The target was [ribosomal protein bS18]-alanine N-acetyltransferase from Neisseriaceae: MKTNRLAQPNDLADLQRIDTQSNPSAWTAAHFEAACTSPHDTVLVLQQQQHIVAFIVWQTVCDEMELHLIATDTAYRQQGCASALIEHMLHVAHQQNIARIFLEVRQSNHAAQQLYAKHGFVHIATRKNYYSNGENAWIMERLC

The starting design was a 70-residue minibinder: SLEELLKRLVRELREAIYELARERGVDKPDDLDVVRAAQERVKERNPDADPEALEEVFEAAKERAERRPR

In silico complex, binder last:
Amino acid sequence: MKTNRLAQPNDLADLQRIDTQSNPSAWTAAHFEAACTSPHDTVLVLQQQQHIVAFIVWQTVCDEMELHLIATDTAYRQQGCASALIEHMLHVAHQQNIARIFLEVRQSNHAAQQLYAKHGFVHIATRKNYYSNGENAWIMERLC
Amino acid sequence: SLEELLKRLVRELREAIYELARERGVDKPDDLDVVRAAQERVKERNPDADPEALEEVFEAAKERAERRPR
Repeated sequence: MKTNRLAQPNDLADLQRIDTQSNPSAWTAAHFEAACTSPHDTVLVLQQQQHIVAFIVWQTVCDEMELHLIATDTAYRQQGCASALIEHMLHVAHQQNIARIFLEVRQSNHAAQQLYAKHGFVHIATRKNYYSNGENAWIMERLC
Repeated sequence: SLEELLKRLVRELREAIYELARERGVDKPDDLDVVRAAQERVKERNPDADPEALEEVFEAAKERAERRPR
């Protein structure tokens, strides 16, 4: 059974391990530490037994949210981990009367785009050459 | 009200970031230099805004810019 909880300082190494598995622009330890201490950020981990298997980071300012990072341990993919984390973020958004949520996703990341579309995100713009390899980003928005 | 001000500032800052990105022909609207220029534009357009409200909105944007994927 998988459960979620806020990240704690001793989770940082696991967050970095998971992030570097799939993220060409992986966050540093300093980025994760800042996210865990900022009043604007939420870092939520999904845990199975004693193991962190996925995490999500979002920022909240007033009535808007931005999804900054989401990653699932490659050993635990295709088990609904990312969807569970997004559903929790949406639940929090509802409780906080959030009006809209934004995110950016690589144009080539079709799996993530489909995941976000399943959760009501809509492609609203494309940012050319957004990523370091020259790849475009889709900007997606969910109205709440 | 403070809540209405914060909502406006958040939207104005997001728009200013994209405006400056377009003006500069940029690939990276959330570059820290772009974000700083957008913050100045929002301050200029809101001279009577509560400094604490400006700082809260600006700090969140700075935090995101520092973590933006490269």

The site included an acidic stretch of the target (Asp63, Glu64 and Glu66), a patch around its His40 and Val61, and loops bearing its Trp27, Tyr130 and Tyr131. The binder met these with its first and third helices, an internal loop and its C-terminal tail. All structures and outcomes were computed, and none was measured experimentally. Each mutant was made from and compared with the incumbent, the best design up to that point. Residues below belong to the binder unless assigned to the target.

Replacing tyrosine 18 with arginine and alanine 60 with glutamate was predicted to weaken binding greatly. Tyr18 had rested against target Arg127, and Ala60 against target His40 and Val61. The mutant could not be placed reliably, so no new contacts explained the loss, and the starting design was retained.

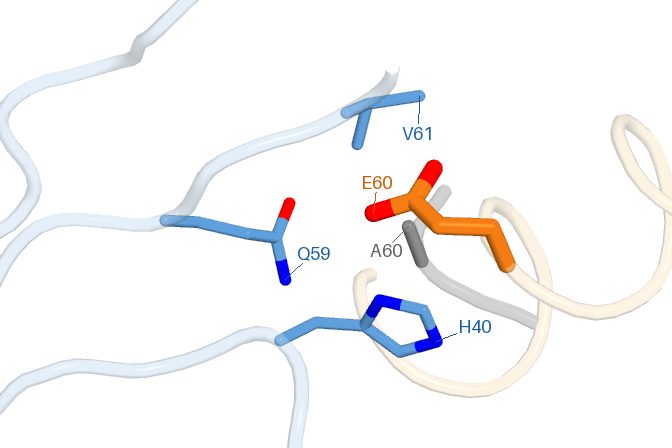
Alanine 60 to glutamate, with the old side chain in gray, the new in orange, and target His40, Gln59 and Val61 in blue. In every panel, a dashed line is a polar contact in that particular model; a bond that most other predictions lack is treated as absent in the text.

Glutamate 56 to tyrosine was predicted to be beneficial and was carried forward. In the third helix, Glu56 had touched only target His40, whereas Tyr56 also reached target Val61 and made a backbone hydrogen bond to that histidine. An aromatic ring probably suited this partly nonpolar patch better than a carboxylate.

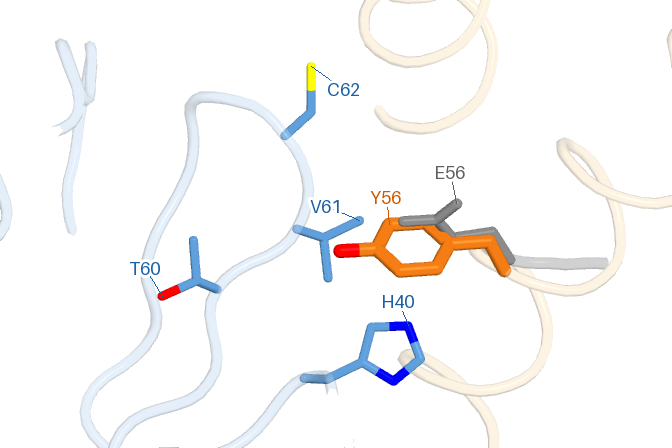
Glutamate 56 to tyrosine, beside target His40, Thr60, Val61 and Cys62.

Lysine 7 to phenylalanine was predicted to be deleterious and was discarded. Both side chains lay against target Cys62 and Asp63 from the first helix. The ring found no new partner, while Val10 and Tyr56 lost contact with target Val61.

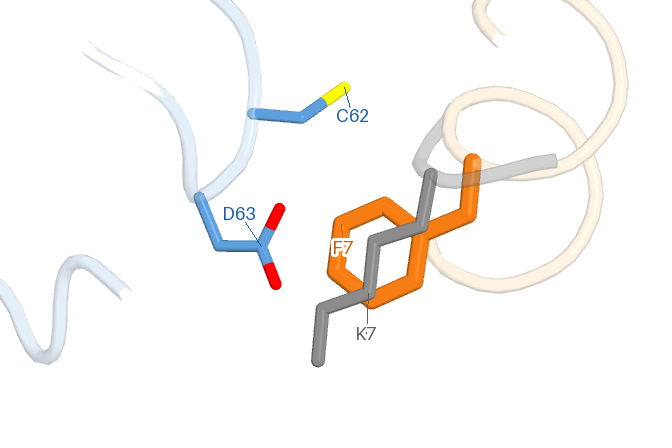
Lysine 7 to phenylalanine, beside target Cys62 and Asp63.

Together, valine 26 to alanine and lysine 28 to alanine were predicted to strengthen binding, giving a new incumbent. Loop position 26 had no persistent contact before or after. Lys28 had touched target Tyr130 and hydrogen-bonded to its backbone, whereas Ala28 only grazed it. The contacts did not explain the gain.

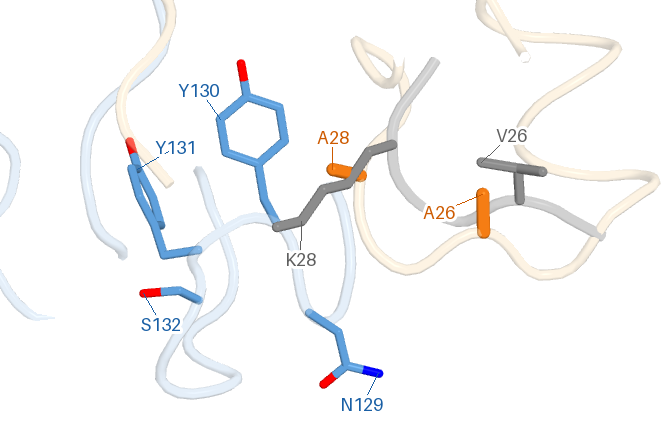
Valine 26 and lysine 28 to alanine, with target Asn129 through Ser132.

Weaker binding was predicted for tyrosine 56 to arginine with arginine 70 to phenylalanine, and neither was kept. Arg56 gave up the contacts with target His40 and Val61, consistent with a preference for a ring there. At the C terminus, Phe70 kept backbone hydrogen bonding to target Ser132 but not to target Ser25.

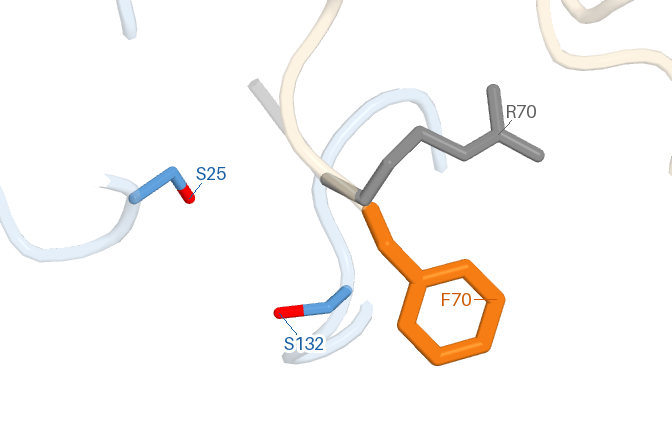
Arginine 70 to phenylalanine, near target Ser25 and Ser132.

Valine 10 to glutamine was predicted to strengthen binding and joined the incumbent. Gln10 preserved the first helix's packing against target Val61 and Glu64 and added a hydrogen bond to the latter, which valine's side chain could not donate. Links gained elsewhere, including a salt bridge from Asp31 to target Arg127, may also have helped.

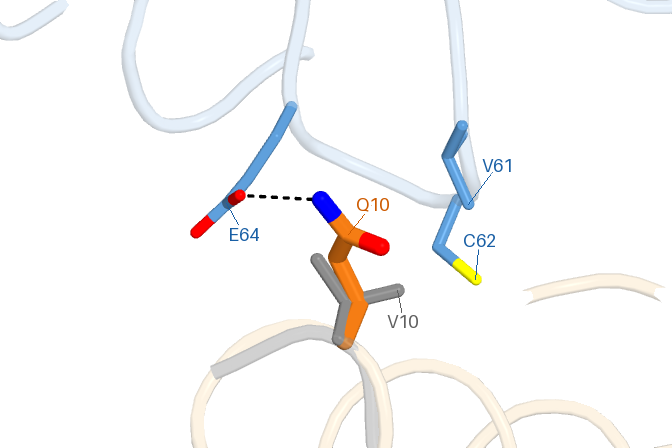
Valine 10 to glutamine, beside target Val61, Cys62 and Glu64.

The mutant combining arginine 68 to proline and arginine 70 to glutamine was predicted to bind more strongly and became the incumbent. Arg68 had engaged target Tyr130, but Pro68 nestled against target Ser25, Trp27 and His31. Position 70 left target Ser25 and Ser132 to lie against target His68 and Leu69, hydrogen-bonding with target Tyr116, Tyr131 and the Glu104 backbone. Proline's rigidity may have steered the tail to where an amide could find partners, although neither replacement was tested alone.

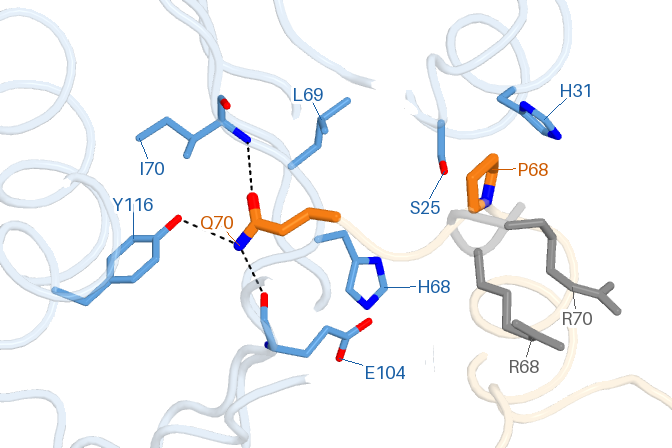
Arginine 68 to proline and arginine 70 to glutamine, with the old binder laid onto the new pose near target Ser25, His31, His68 and Tyr116.

Proline 68 to phenylalanine was predicted to be strongly deleterious, so proline stayed. Phe68 left target Ser25, Trp27 and His31 and merely brushed target Tyr130. Pro69 and Gln70 also lost packing, suggesting that Pro68 positioned the rest of the tail.

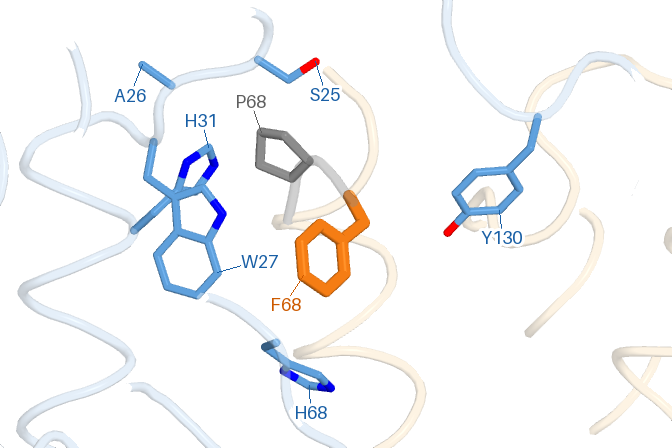
Proline 68 to phenylalanine, with target Ser25, Trp27, His31 and Tyr130.

Alanine 60 to proline was predicted to be neutral and was not adopted. Pro60 extended this third-helix position's packing from target His40 to target Gln59 and Val61. Losses elsewhere, including the backbone hydrogen bond from Tyr56, may have offset that gain.

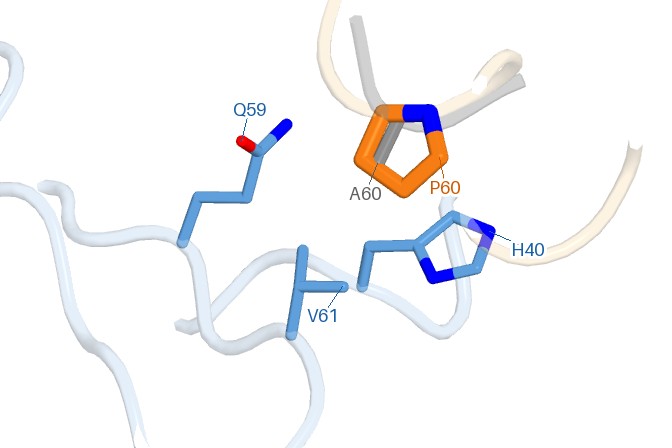
Alanine 60 to proline, beside target His40, Gln59 and Val61.

Pairing glutamine 10 to tyrosine with arginine 64 to asparagine was predicted to weaken binding, and the incumbent stood. Tyr10 still touched target Val61 but no longer bonded to target Glu64. In the third helix, Arg64 had formed salt bridges with target Glu66 and Glu104, whereas the shorter, uncharged Asn64 hydrogen-bonded only to the former. Both replacements plausibly matched the acidic surface less well.

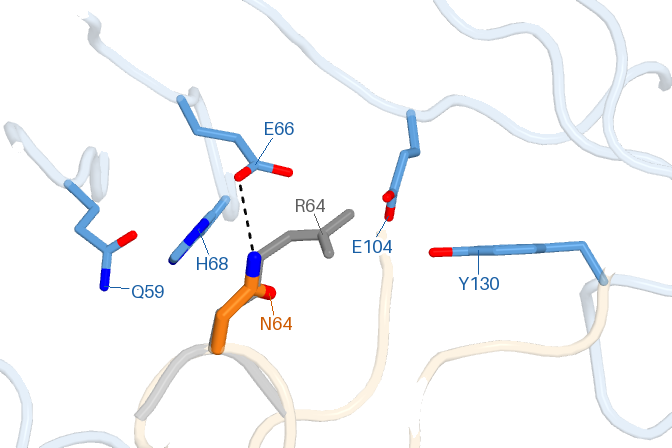
Arginine 64 to asparagine, with target Glu66, His68 and Glu104.

A deleterious effect was predicted for arginine 67 to tyrosine with glutamine 70 to valine, and both were dropped. Tyr67, at the base of the tail, packed more widely but exchanged the salt bridge to target Asp41 for a hydrogen bond. Val70 lost the bonds to target Glu104 and Tyr116. Added packing apparently did not repay the lost polar contacts.

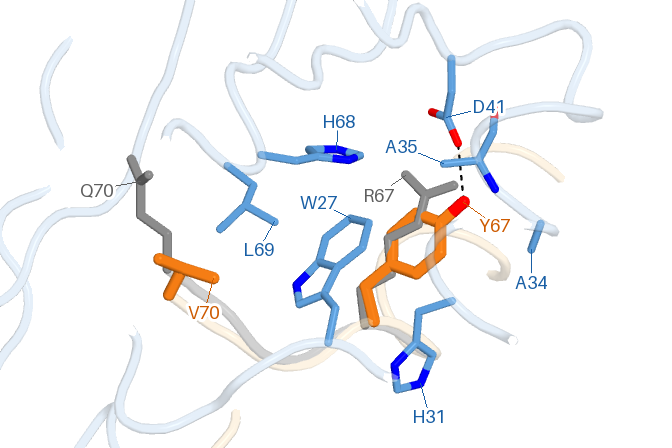
Arginine 67 to tyrosine and glutamine 70 to valine, with target Trp27, Asp41, His68 and Leu69.

Leucine 6 to alanine left predicted binding about the same, and leucine was retained. The shorter side chain scarcely reached target Cys62, but Lys7 and Tyr56 now touched that residue, perhaps compensating.

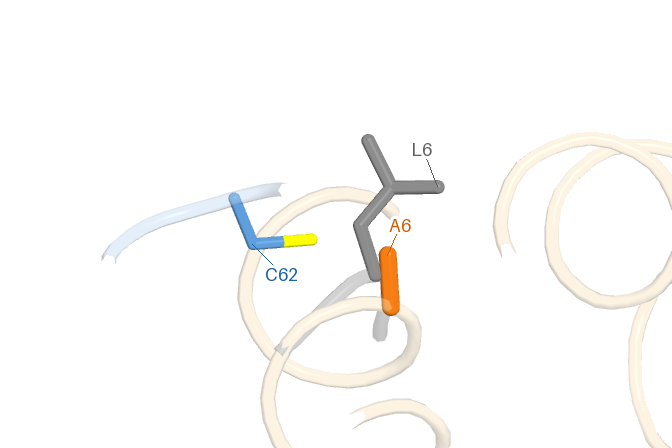
Leucine 6 to alanine, near target Cys62.

Glutamine 10 to glutamate with arginine 67 to methionine was predicted to weaken binding sharply and was rejected. Glu10 put a negative charge beside target Glu64, where glutamine had made a hydrogen bond. Met67 lay against target Trp27, His31 and Ala35 but could not form a salt bridge with target Asp41. Either electrostatic change could have contributed.

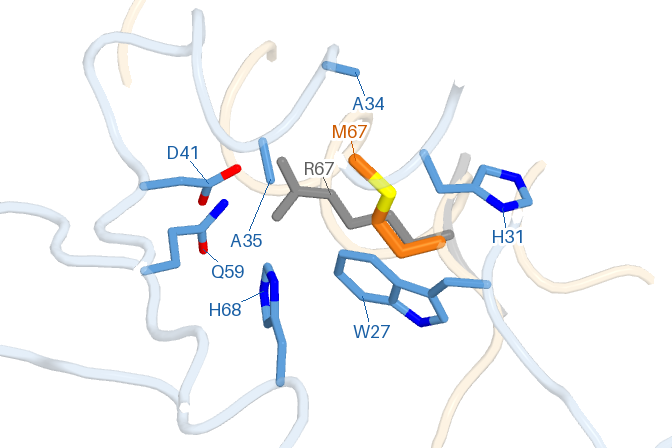
Arginine 67 to methionine, with target Trp27, His31, Ala35 and Asp41.

For arginine 67 to isoleucine with glutamine 70 to arginine, the prediction was strongly deleterious, leaving the incumbent unchanged. Ile67 still touched target Trp27, and Arg70 target His68 and Leu69, but the salt bridge and all hydrogen bonds from these positions disappeared. Occupying the same sites appeared insufficient.

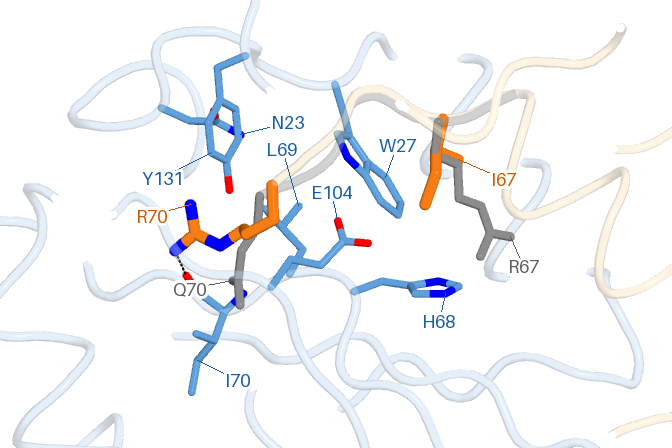
Arginine 67 to isoleucine and glutamine 70 to arginine, with target Trp27, His68, Leu69 and Glu104.

Arginine 14 to glutamine and arginine 67 to glutamate were jointly predicted to weaken binding greatly and were set aside. From the first helix, Arg14 had paired with target Glu64 and Glu66 and leaned on target Phe102, whereas Gln14 made almost no contact. Glu67 kept a hydrogen bond to target His68 but lost the bridge to target Asp41. Removing positive charge opposite these carboxylates was the likely cost.

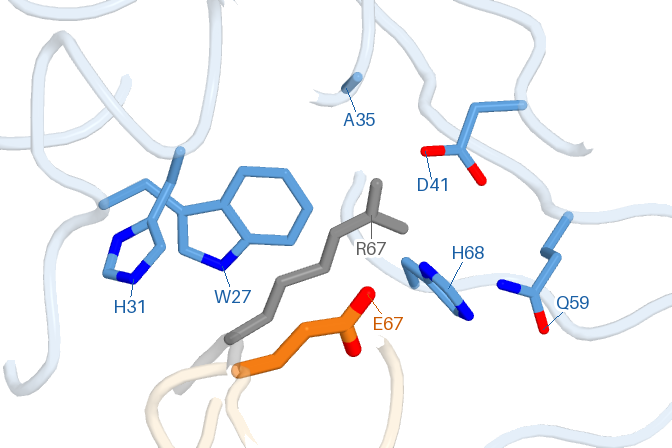
Arginine 67 to glutamate, with target Trp27, Asp41 and His68.

Arginine 67 to glutamine with proline 68 to serine was predicted to be deleterious and went no further. Gln67 only skimmed the arginine's former partners, and Ser68 left the surface around target Trp27, as Phe68 had. A looser tail may have been responsible.

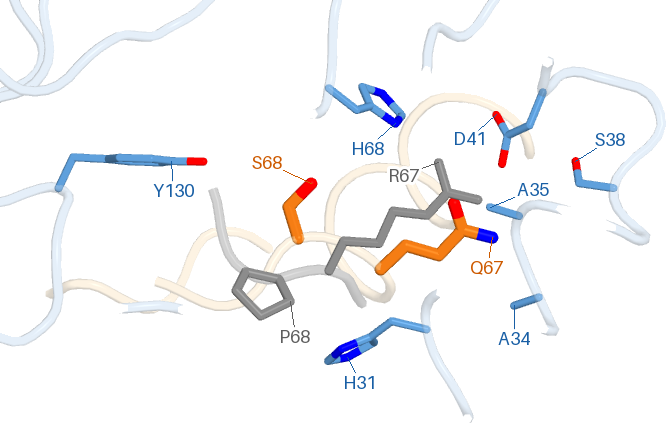
Arginine 67 to glutamine and proline 68 to serine, with target His31, Asp41, His68 and Tyr130.

A neutral effect was predicted for aspartate 27 to glycine, which was not carried forward. Asp27 had hardly touched target Lys128, while Gly27 formed a hydrogen bond between the two backbones. Packing lost by Arg64 and Gln70 may have balanced this.

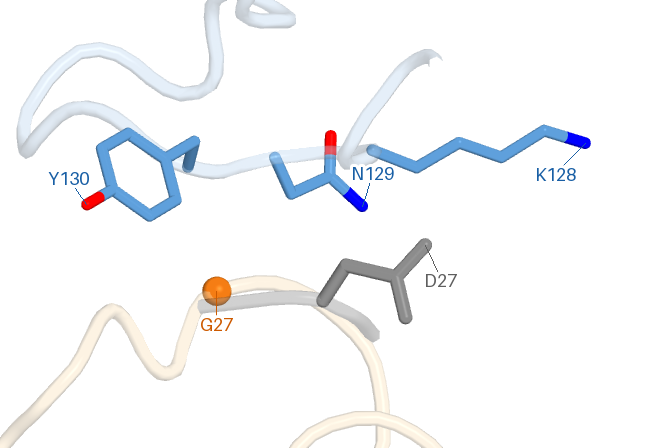
Aspartate 27 to glycine, with the old binder laid onto the new pose near target Lys128, Asn129 and Tyr130.

Changing the binder's glutamate 66 to aspartate was predicted to be neutral, and the incumbent remained. At the end of the third helix, both residues bonded to target His31 through the backbone, so side-chain length probably mattered little.

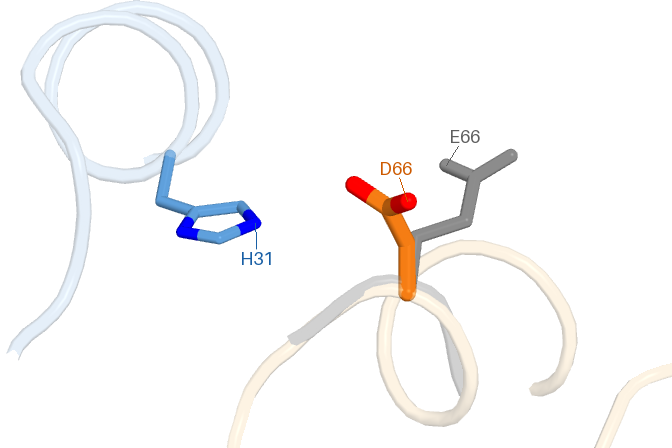
Binder glutamate 66 to aspartate, beside target His31.

The best design overall was predicted to bind far more strongly than the start, with a confidently modelled interface. It carried valine 10 to glutamine, valine 26 and lysine 28 to alanine, glutamate 56 to tyrosine, arginine 68 to proline and arginine 70 to glutamine.

Its sequence was: SLEELLKRLQRELREAIYELARERGADAPDDLDVVRAAQERVKERNPDADPEALEYVFEAAKERAERPPQ

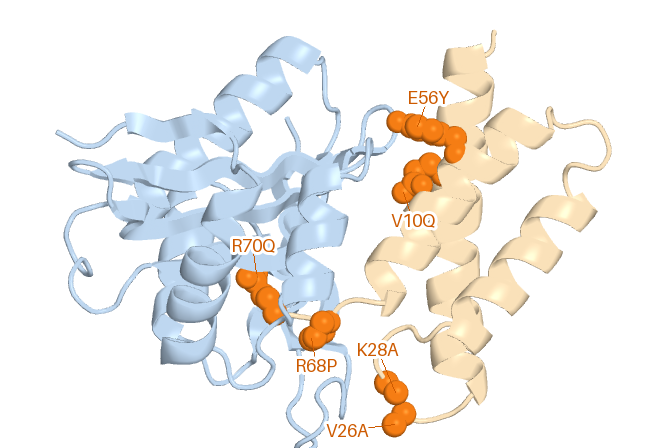
The final complex, with the target in pale blue, the binder in pale orange and side chains differing from the start as orange spheres.

The predictions favored a binder that met the target's carboxylates with positive charges and hydrogen-bond donors: Arg14 at target Glu64 and Glu66, Arg64 at target Glu66 and Glu104, Arg67 at target Asp41, and Gln10 at target Glu64. They also favored aromatic Tyr56 against target His40 and Val61, rigid Pro68 beside target Trp27, and the Gln70 amide near target Tyr116. Support for these arginines and Gln70 came only from paired replacements, as did the unexplained benefit of alanines at 26 and 28. Positions 6, 27, 60 and 66 each tolerated a change. The predictions disfavored phenylalanine at 7 or 68, the combination of Arg18 and Glu60, and mutants that placed acids at 10 or 67 or gave up the tail's polar contacts for packing alone.